The target is a DUF2750 domain-containing protein from Alphaproteobacteria. The site spans a helical face and neighbouring strands and loops, and the binder is a nanobody (VHH) of 119 residues.

Target sequence: MECADYLRMSISAINADAFVTEALEALKVWGIRDSAGFPTSTNASGEIAMPFWSSEARAKRVVETVNAYKNFEPVPIELTTFAEKWLPGMQKDGLLCGLNWSGERVTGYDLAPSDVLAKFMAYRP

Starting nanobody: QLQLVESGGGLVQPGGSLRLSCEASGFPSPIILAYWYRQAPGKQRELVAFISRNGSTDYADSVKGRFTISRDNAKNTVYLQMNSLRPEDTAIYYCVTSMYNEEGRSQYWGKGTPVTVSS

Predicted starting complex, target first:
């Protein structure tokens, strides 16, 4: 892999690949929820996303350090359920999938559910 | 039992107004998103309006500028204000929501409320 190839990869593609690789290893993804259910947020483009994390540690860091999510709890979702039920349902609802949101502003990269599913299918042996 | 109950439909003359309501019972409050769909006799159902948990909205081109979707989270209720009604708005109007849990997404539909626009 040439150094220039790394520089040409979009940050969204790199972040999405890390999400996909980790989720395939764990055979699950993590959401967060409170008594009202799973949260959504509106990105800078006005699009509505529901966030997920590829590890419990990533989700725990968010609920432990971000005041807006302090009353939320990480919830594991089996990868097959995520791929077969969540992603298709979110596509029909017009929701983006937020991938490994982090930092004080809880920002990250959002992809259409169909693009996330296509990435999982491309990595399957 | 999870239920969506629509009300406010009826007969109205062209140019008139109606306000539809959809009360969600048994759902977590507030519901995460809502749609209004409509289906005229002999036609496919079509999306009319959408509202998210945080209030973002979208509309079918045929109703933009005439219809407004809104919500009252304290009452777990979604509204569709319909102004400048036309005969082609005649349909049964359905309230729809989704609920997400560890087992996936489930979609719920109300029974519908009829709207007739006729002189």
């Amino acid at each position: 892999m040439e150094c220039a190839d790394y520089l040409r990869m979009s940050i969204s593609a790199i972040n999405a690949d890390a999400f996909v690789t980790e989720a395939l290893e764990a055979l699950k993804v993590w959401g967060i929820r409170d008594s009202a259910g799973f949260p959504t947020s509106t990105n800078a483009s006005g699009e509505i996303a529901m966030p997920f994390w590829s590890s419990e540690a990533r989700a725990k860091r968010v609920v432990e350090t971000v005041n807006a999510y302090k009353n939320f709890e990480p919830v594991p979702i089996e990868l097959t359920t995520f791929a077969e039920k969540w992603l298709p349902g979110m596509q029909k609802d017009g929701l983006l999938c937020g991938l490994n949101w982090s930092g004080e502003r809880v920002t990250g990269y959002d992809l259409a559910p169909s693009d996330v599913l296509a990435k999982f299918m491309a990595y399957r042996p | 039992q999870l239920q969506l109950v629509e009300s406010g439909g009826g007969l109205v003359q062209p140019g008139g107004s109606l306000r539809l309501s959809c009360e969600a019972s048994g759902f977590p409050s507030p519901i995460i998103l809502a749609y209004w769909y409509r289906q005229a006799p002999g036609k496919q159902r079509e999306l009319v309006a959408f509202i998210s948990r945080n209030g973002s909205t979208d509309y079918a081109d045929s109703v933009k500028g005439r219809f407004t979707i809104s919500r009252d989270n304290a009452k777990n209720t979604v509204y569709l204000q319909m102004n400048s009604l036309r005969p082609e708005d005649t349909a049964i109007y359905y309230c729809v929501t989704s609920m997400y849990n560890e087992e996936g997404r489930s979609q719920y539909w109300g029974k519908g409320t009829p709207v007739t626009v006729s002189s």

Residues are numbered sequentially along each chain, not by an antibody scheme. Nothing here is measured in a lab: the structures are predicted, and each outcome is judged by a computed score for the interface. Every variant is made from, and compared with, the best design so far, called the parent sequence.

## Variant 1

The starting nanobody cannot be placed on the target with confidence, so its Arg105, in CDR3, has no assignable contacts. What does tyrosine in place of Arg105 do?

Result: The modelled interface improves greatly, and the change is kept. Tyr105 rests against target Gly89 and Asp93 and hydrogen-bonds to Asp93. Glycine leaves an open patch on the helix, which probably suits a flat ring.

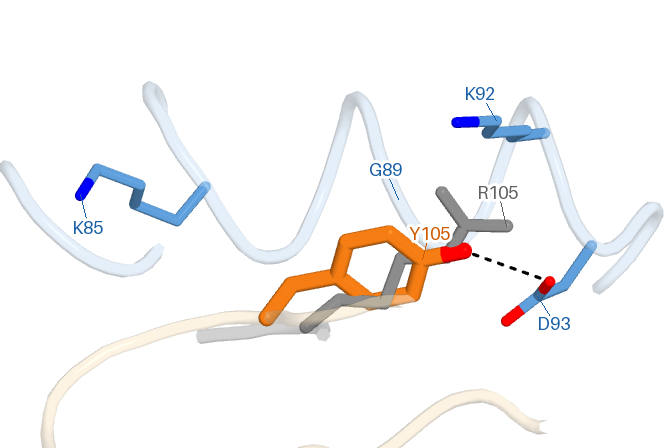
Tyrosine (orange) in place of binder Arg105 (gray), with target Lys85, Gly89, Lys92 and Asp93 (blue). Here and below, any dashes link polar atoms that lie close in one sampled model; the description keeps to bonds found in a majority of the models.

## Variant 2

Binder Arg53, in CDR2, forms a salt bridge with target Asp34, hydrogen-bonds to the Gly37 backbone and touches Phe38, Pro39 and Phe72. Binder Tyr100, in CDR3, lies against target Met50, Trp86 and Met90 and hydrogen-bonds to Asp93. What follows from leucine in place of Arg53 and phenylalanine in place of Tyr100?

Result: Predicted affinity falls sharply. No reliable binding mode remains. Both changes remove polar groups that engage target aspartates, so either could be responsible.

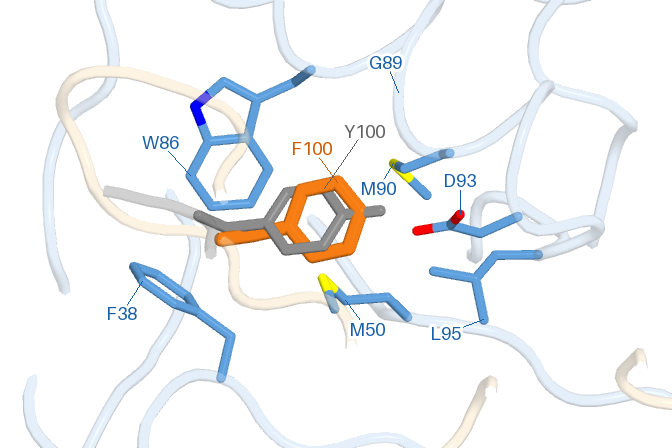
Phenylalanine in place of binder Tyr100, with target Met50, Trp86, Met90 and Asp93.

## Variant 3

Binder Tyr105 contacts target Gly89 and Asp93. How does asparagine in place of Tyr105 fare?

Result: It is far inferior by the score, and the nanobody's placement becomes uncertain. Asparagine can donate hydrogen bonds but presumably lacks the ring's reach and packing surface.

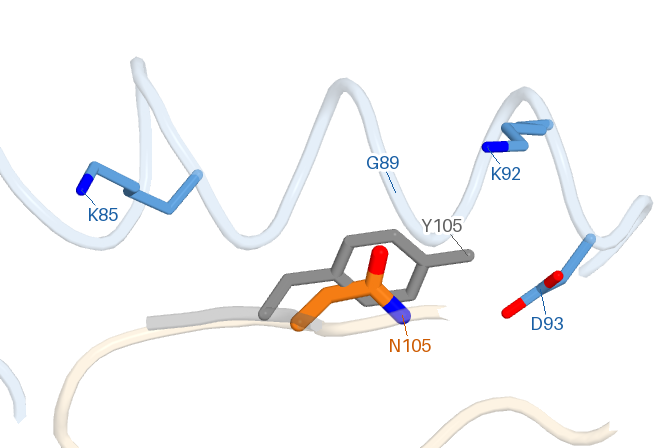
Asparagine in place of binder Tyr105, with target Gly89 and Asp93.

## Variant 4

Binder Tyr100 meets target Met50, Trp86, Met90 and the acidic Asp93. What is the effect of lysine in place of Tyr100?

Result: The change is predicted to be strongly deleterious, leaving no dependable complex. Lysine could pair with the aspartate, but its slim, charged chain is probably ill suited to the hydrophobic cluster.

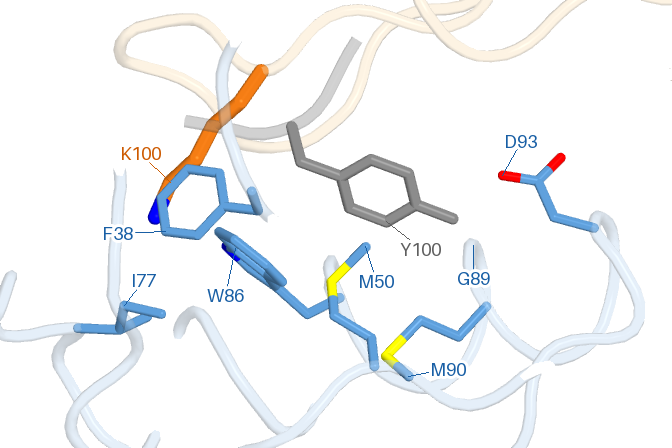
Lysine in place of binder Tyr100, overlaid on the parent's pose, with target Met50, Trp86, Met90 and Asp93.

## Variant 5

Binder Asn54 (CDR2) hydrogen-bonds to target Thr42, and binder Gln107 (CDR3) to target Lys92. What happens with glutamine in place of Asn54 and asparagine in place of Gln107?

Result: The modelled interface deteriorates severely, and its geometry is no longer trustworthy. Altered side-chain lengths may misplace the amides, though the two effects cannot be separated.

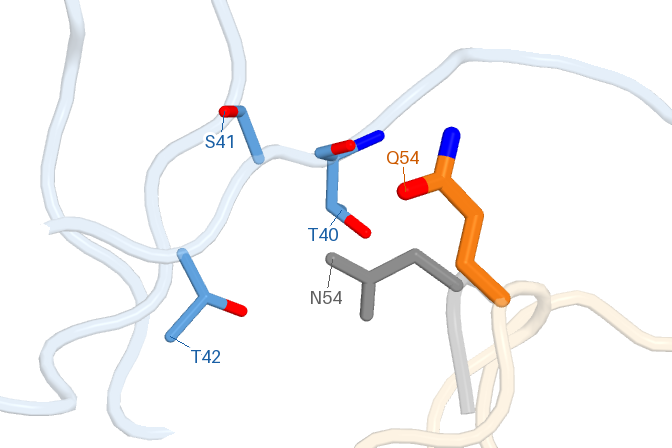
Glutamine in place of binder Asn54, overlaid on the parent's pose, with target Thr40, Ser41 and Thr42.

## Variant 6

Binder Arg53 pairs with target Asp34, while binder Tyr105 covers target Gly89 and Asp93. What about serine in place of Arg53 and arginine in place of Tyr105?

Result: The pair is predicted to diminish binding greatly, with no clear docking. Reversing the first variant's change may be enough to explain this, and losing the salt bridge may contribute.

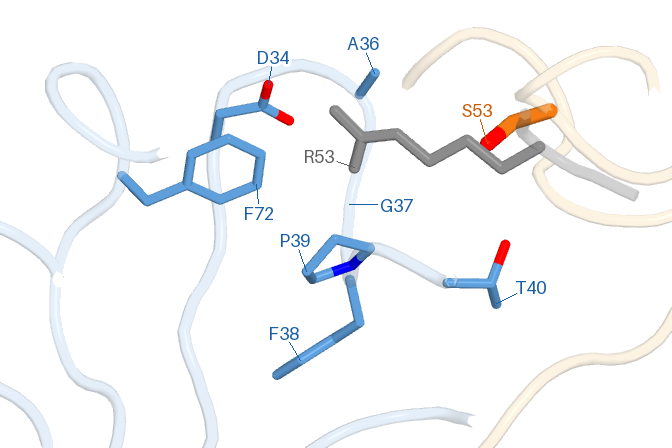
Serine in place of binder Arg53, overlaid on the parent's pose, with target Asp34, Gly37 and Phe72.

## Variant 7

Binder Arg53 and Tyr100 reach target Asp34 and Asp93, respectively. How does serine in place of Arg53 combine with phenylalanine in place of Tyr100?

Result: Predicted affinity falls steeply, and contacts cannot be assigned. A small polar residue at position 53 fares much as leucine does in this pairing, perhaps because both links to the aspartates are again missing.

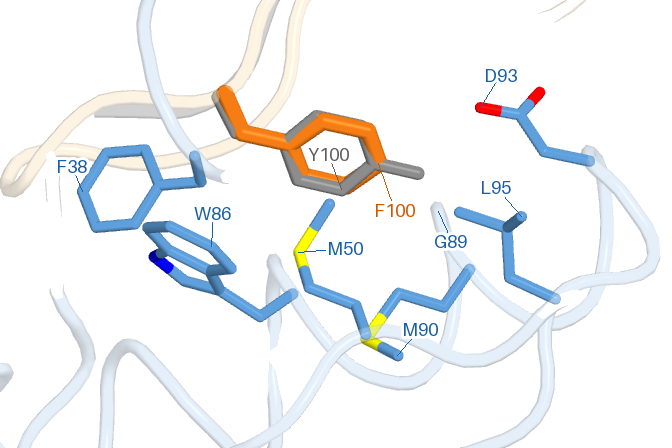
Phenylalanine in place of binder Tyr100, with target Phe38, Met50, Trp86 and Asp93.

## Variant 8

Binder Arg53 engages the target loop from Asp34 to Pro39, along with Phe72. What does isoleucine in place of Arg53 do alone?

Result: This variant is far inferior by the score. Ile53 finds no consistent partner, binder Ser52 and Ser56 leave target Ile48, and Ser56 loses its hydrogen bond to target Thr42. Arginine's length and charge appear to anchor much of CDR2.

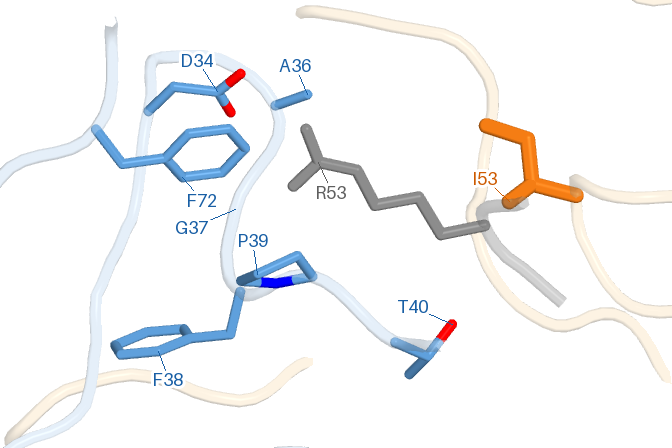
Isoleucine in place of binder Arg53, with target Asp34, Gly37, Phe38, Pro39 and Phe72.

## Variant 9

Binder Ser56 hydrogen-bonds to target Thr42 and touches Ile48, while binder Gln107 hydrogen-bonds to target Lys92. What comes of aspartate in place of Ser56 and arginine in place of Gln107?

Result: Predicted affinity rises, and both changes enter the parent sequence. Asp56 keeps the bond to target Thr42, and Arg107 forms a salt bridge with target Asp93. Binder positions 52 and 56 lose contact with target Ile48, and binder Asn54 loses its hydrogen bond. The new charge pair may outweigh these losses, but neither change is tested alone.

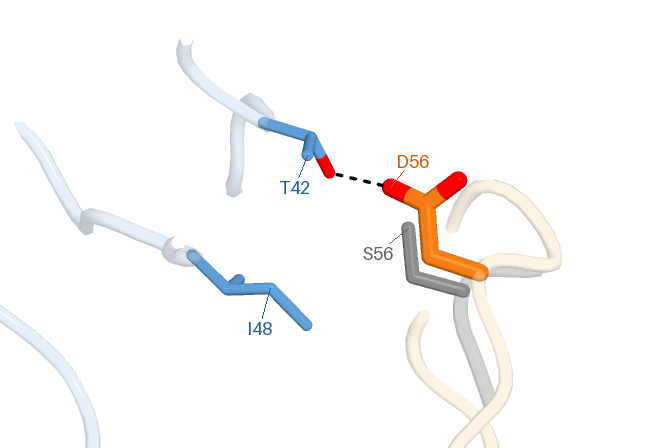
Aspartate in place of binder Ser56, with target Thr42 and Ile48.

## Variant 10

Binder Leu33, in CDR1, leans on target Asp93, and binder Tyr100 contacts target Met50, Trp86, Met90 and Asp93. What do glycine in place of Leu33 and isoleucine in place of Tyr100 do?

Result: Together they are predicted to be highly deleterious, and no convincing complex forms. The likely cost is lost packing at one or both positions, along with tyrosine's hydrogen bond.

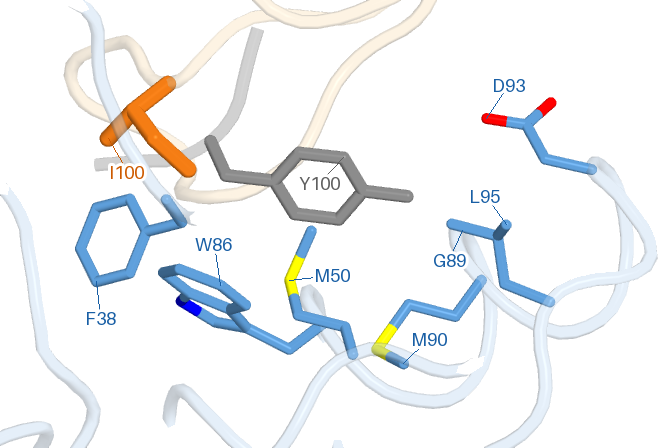
Isoleucine in place of binder Tyr100, with target Met50, Trp86, Met90 and Asp93.

## Variant 11

Binder Asn101, in CDR3, makes a backbone hydrogen bond to target Trp86. How does aspartate in place of Asn101 compare?

Result: The change is predicted to be neutral and is not kept. The bond persists, as expected for a contact made through the main chain.

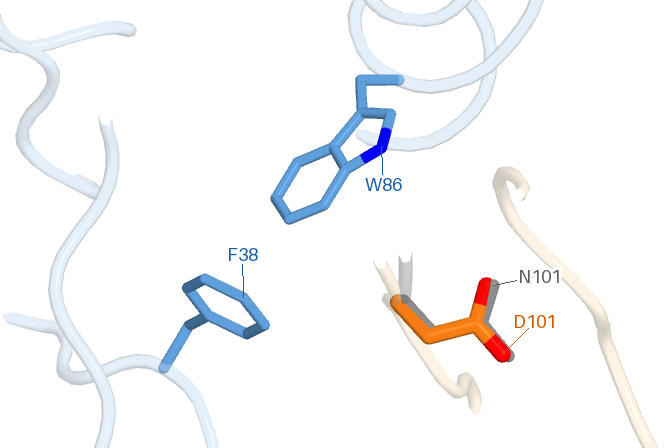
Aspartate in place of binder Asn101, with target Phe38 and Trp86.

## Variant 12

Binder Arg53 now contacts target Asp34, Gly37 and Phe72, and binder Tyr100 still meets target Met50, Trp86, Met90 and Asp93. What follows from isoleucine in place of Arg53 and lysine in place of Tyr100?

Result: The modelled interface deteriorates drastically, with no settled orientation. Each change is damaging alone in the earlier parent sequence, and binder Asp56 and Arg107 apparently cannot compensate for the pair.

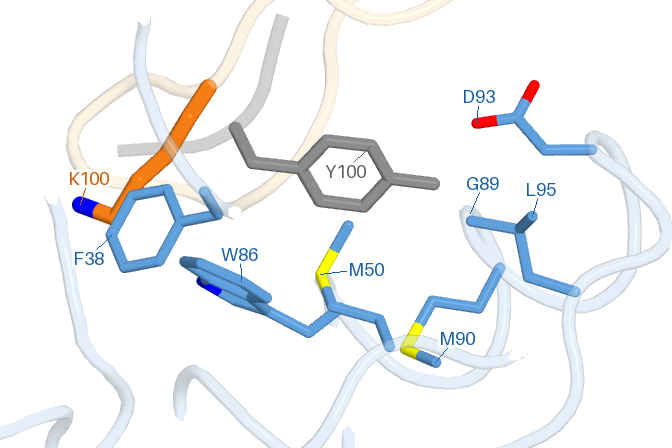
Lysine in place of binder Tyr100, with target Met50, Trp86, Met90 and Asp93.

## Variant 13

Binder Asn54 now only grazes target Thr40 and Ser41, while binder Asn101 bonds through its backbone to target Trp86. What happens with aspartate in place of each?

Result: The variant is superior by the score and becomes the parent sequence. Asp54 hydrogen-bonds to both backbone and side chain of target Thr40, and Asp101 retains the backbone bond. Binder Pro30 gains contact with target Gly37, although binder Arg107 loses its salt bridge. Since Asp101 alone is neutral, Asp54 probably drives the gain, its carboxylate being a good acceptor for both bonds.

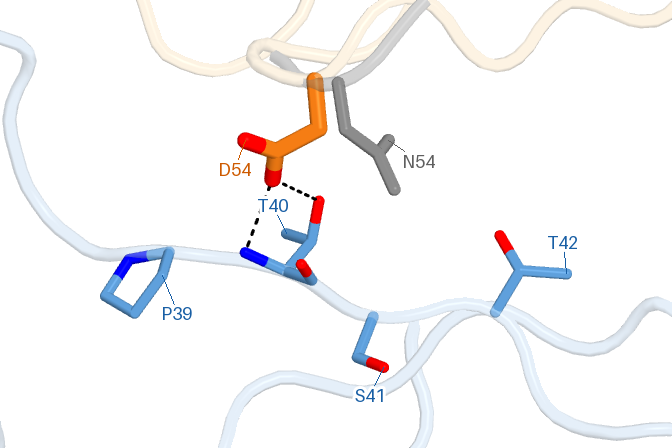
Aspartate in place of binder Asn54, with target Pro39, Thr40, Ser41 and Thr42.

## Variant 14

Binder Asp56 hydrogen-bonds to target Thr42. What does glutamate in place of Asp56 do?

Result: Predicted affinity is essentially unchanged, so Asp56 stays. Glu56 hydrogen-bonds to target Thr40 and the backbone of Ser41 and Thr42, and lies against Thr40, Ser41 and Ile48. The contacts do not explain why no gain follows.

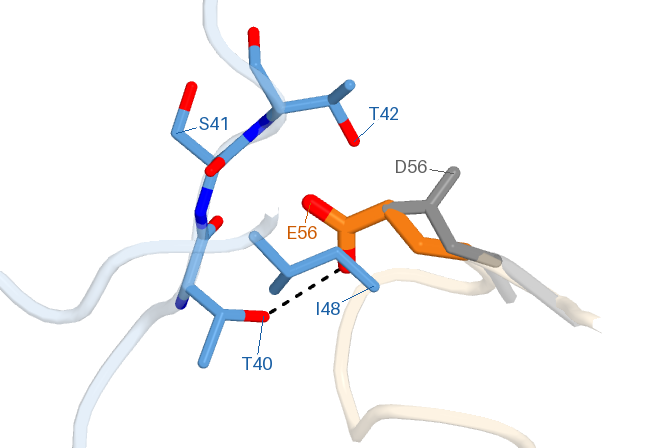
Glutamate in place of binder Asp56, with target Thr40, Ser41, Thr42 and Ile48.

## Variant 15

Binder Ser98, in CDR3, hydrogen-bonds to target Asp93. How does arginine in place of Ser98 fare?

Result: It is predicted to diminish binding severely, and the nanobody cannot be placed reliably. Despite its complementary charge, arginine is probably too large for a spot where several binder side chains converge.

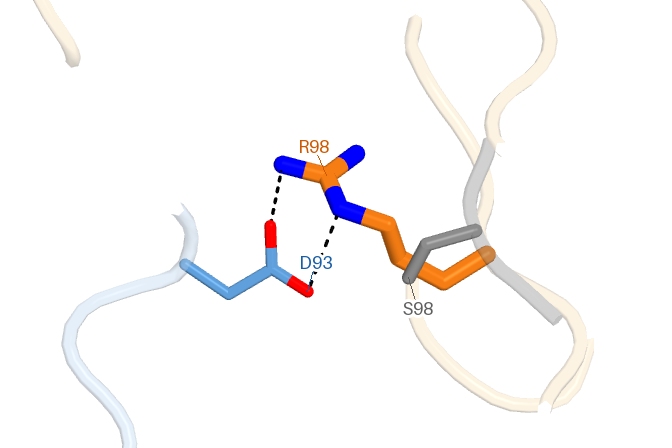
Arginine in place of binder Ser98, with target Asp93.

## Variant 16

Binder Phe50 (CDR2) rests on target Ile48, and binder Gly104 (CDR3) skims target Thr81, Lys85 and Trp86. What about leucine in place of Phe50 and tyrosine in place of Gly104?

Result: The modelled interface deteriorates. Leu50 only brushes target Ile48 and Asp93, and Tyr104 makes little contact with target Thr81 and Trp86. Binder Tyr105 gains contact with target Lys85, and binder Arg107 with target Lys92, including a hydrogen bond to its backbone. Lost aromatic packing or lost glycine flexibility may outweigh these additions.

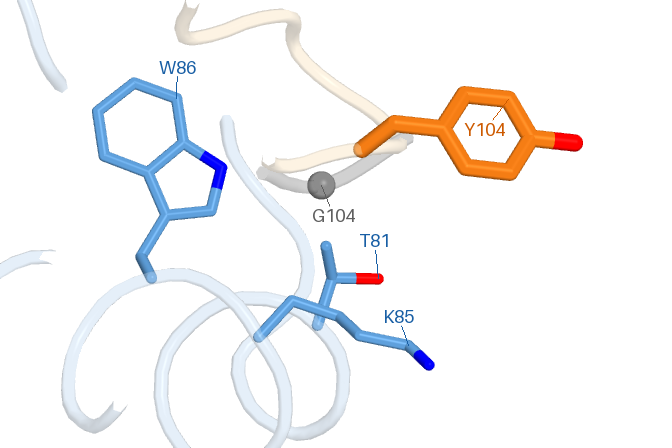
Tyrosine in place of binder Gly104, with target Thr81, Lys85 and Trp86.

## Variant 17

Binder Leu33 sits against target Asp93 and Leu95. What is the effect of glutamate in place of Leu33?

Result: Predicted affinity falls a long way. Glu33 brings a negative charge close to target Asp93, making repulsion the likely cause. CDR1 contacts also shift: binder Pro30 leaves target Ala36 and Gly37, and binder Ile32 trades target Gly37 for Ala36. A restored salt bridge from binder Arg107 to target Asp93 does not make up the loss.

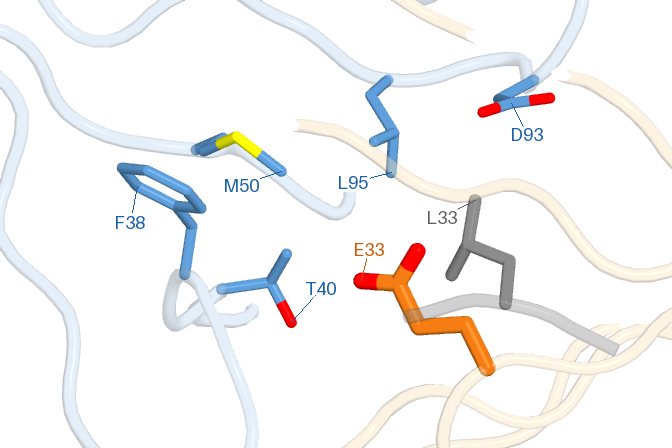
Glutamate in place of binder Leu33, with target Phe38, Asp93 and Leu95.

## The design overall

The best design is variant 13, far superior to the start by the score and with a confidently predicted interface. Its new residues are Asp54, Asp56, Asp101, Tyr105 and Arg107.

Final sequence: QLQLVESGGGLVQPGGSLRLSCEASGFPSPIILAYWYRQAPGKQRELVAFISRDGDTDYADSVKGRFTISRDNAKNTVYLQMNSLRPEDTAIYYCVTSMYDEEGYSRYWGKGTPVTVSS

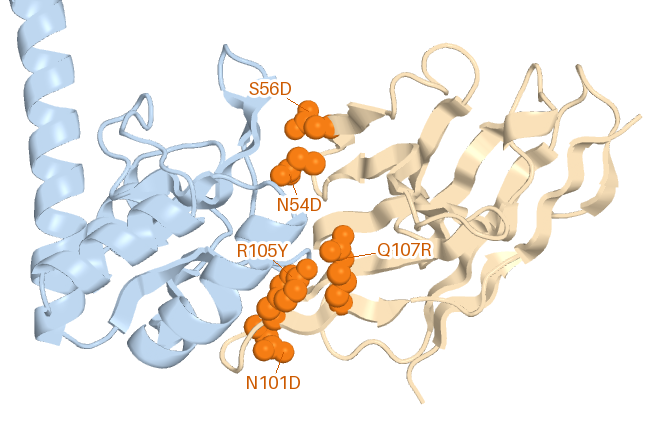
The final complex, with the target pale blue, the binder pale orange and side chains that differ from the start as orange spheres.

## What this target wants

The predictions favor two CDR3 tyrosines: Tyr100 against target Met50, Trp86 and Met90, and Tyr105 over target Gly89. Both hydrogen-bond to target Asp93, as do binder Tyr35 and the small Ser98, with the binder's nonpolar Leu33 alongside.

In CDR2, they favor a long, positive Arg53 reaching target Asp34, an aspartate at 54 facing target Thr40, and possibly an aromatic at 50 on target Ile48. Binder position 56 accepts either acidic residue, and 101 either asparagine or aspartate. Binder Pro30 and Ile32 cover the target loop around Gly37, and binder Glu102 pairs with target Arg33, though these three and Tyr35 are untested.

The predictions disfavor, on the binder, an acid at 33, a bulky arginine at 98, isoleucine at 53, lysine at 100, and asparagine or arginine at 105.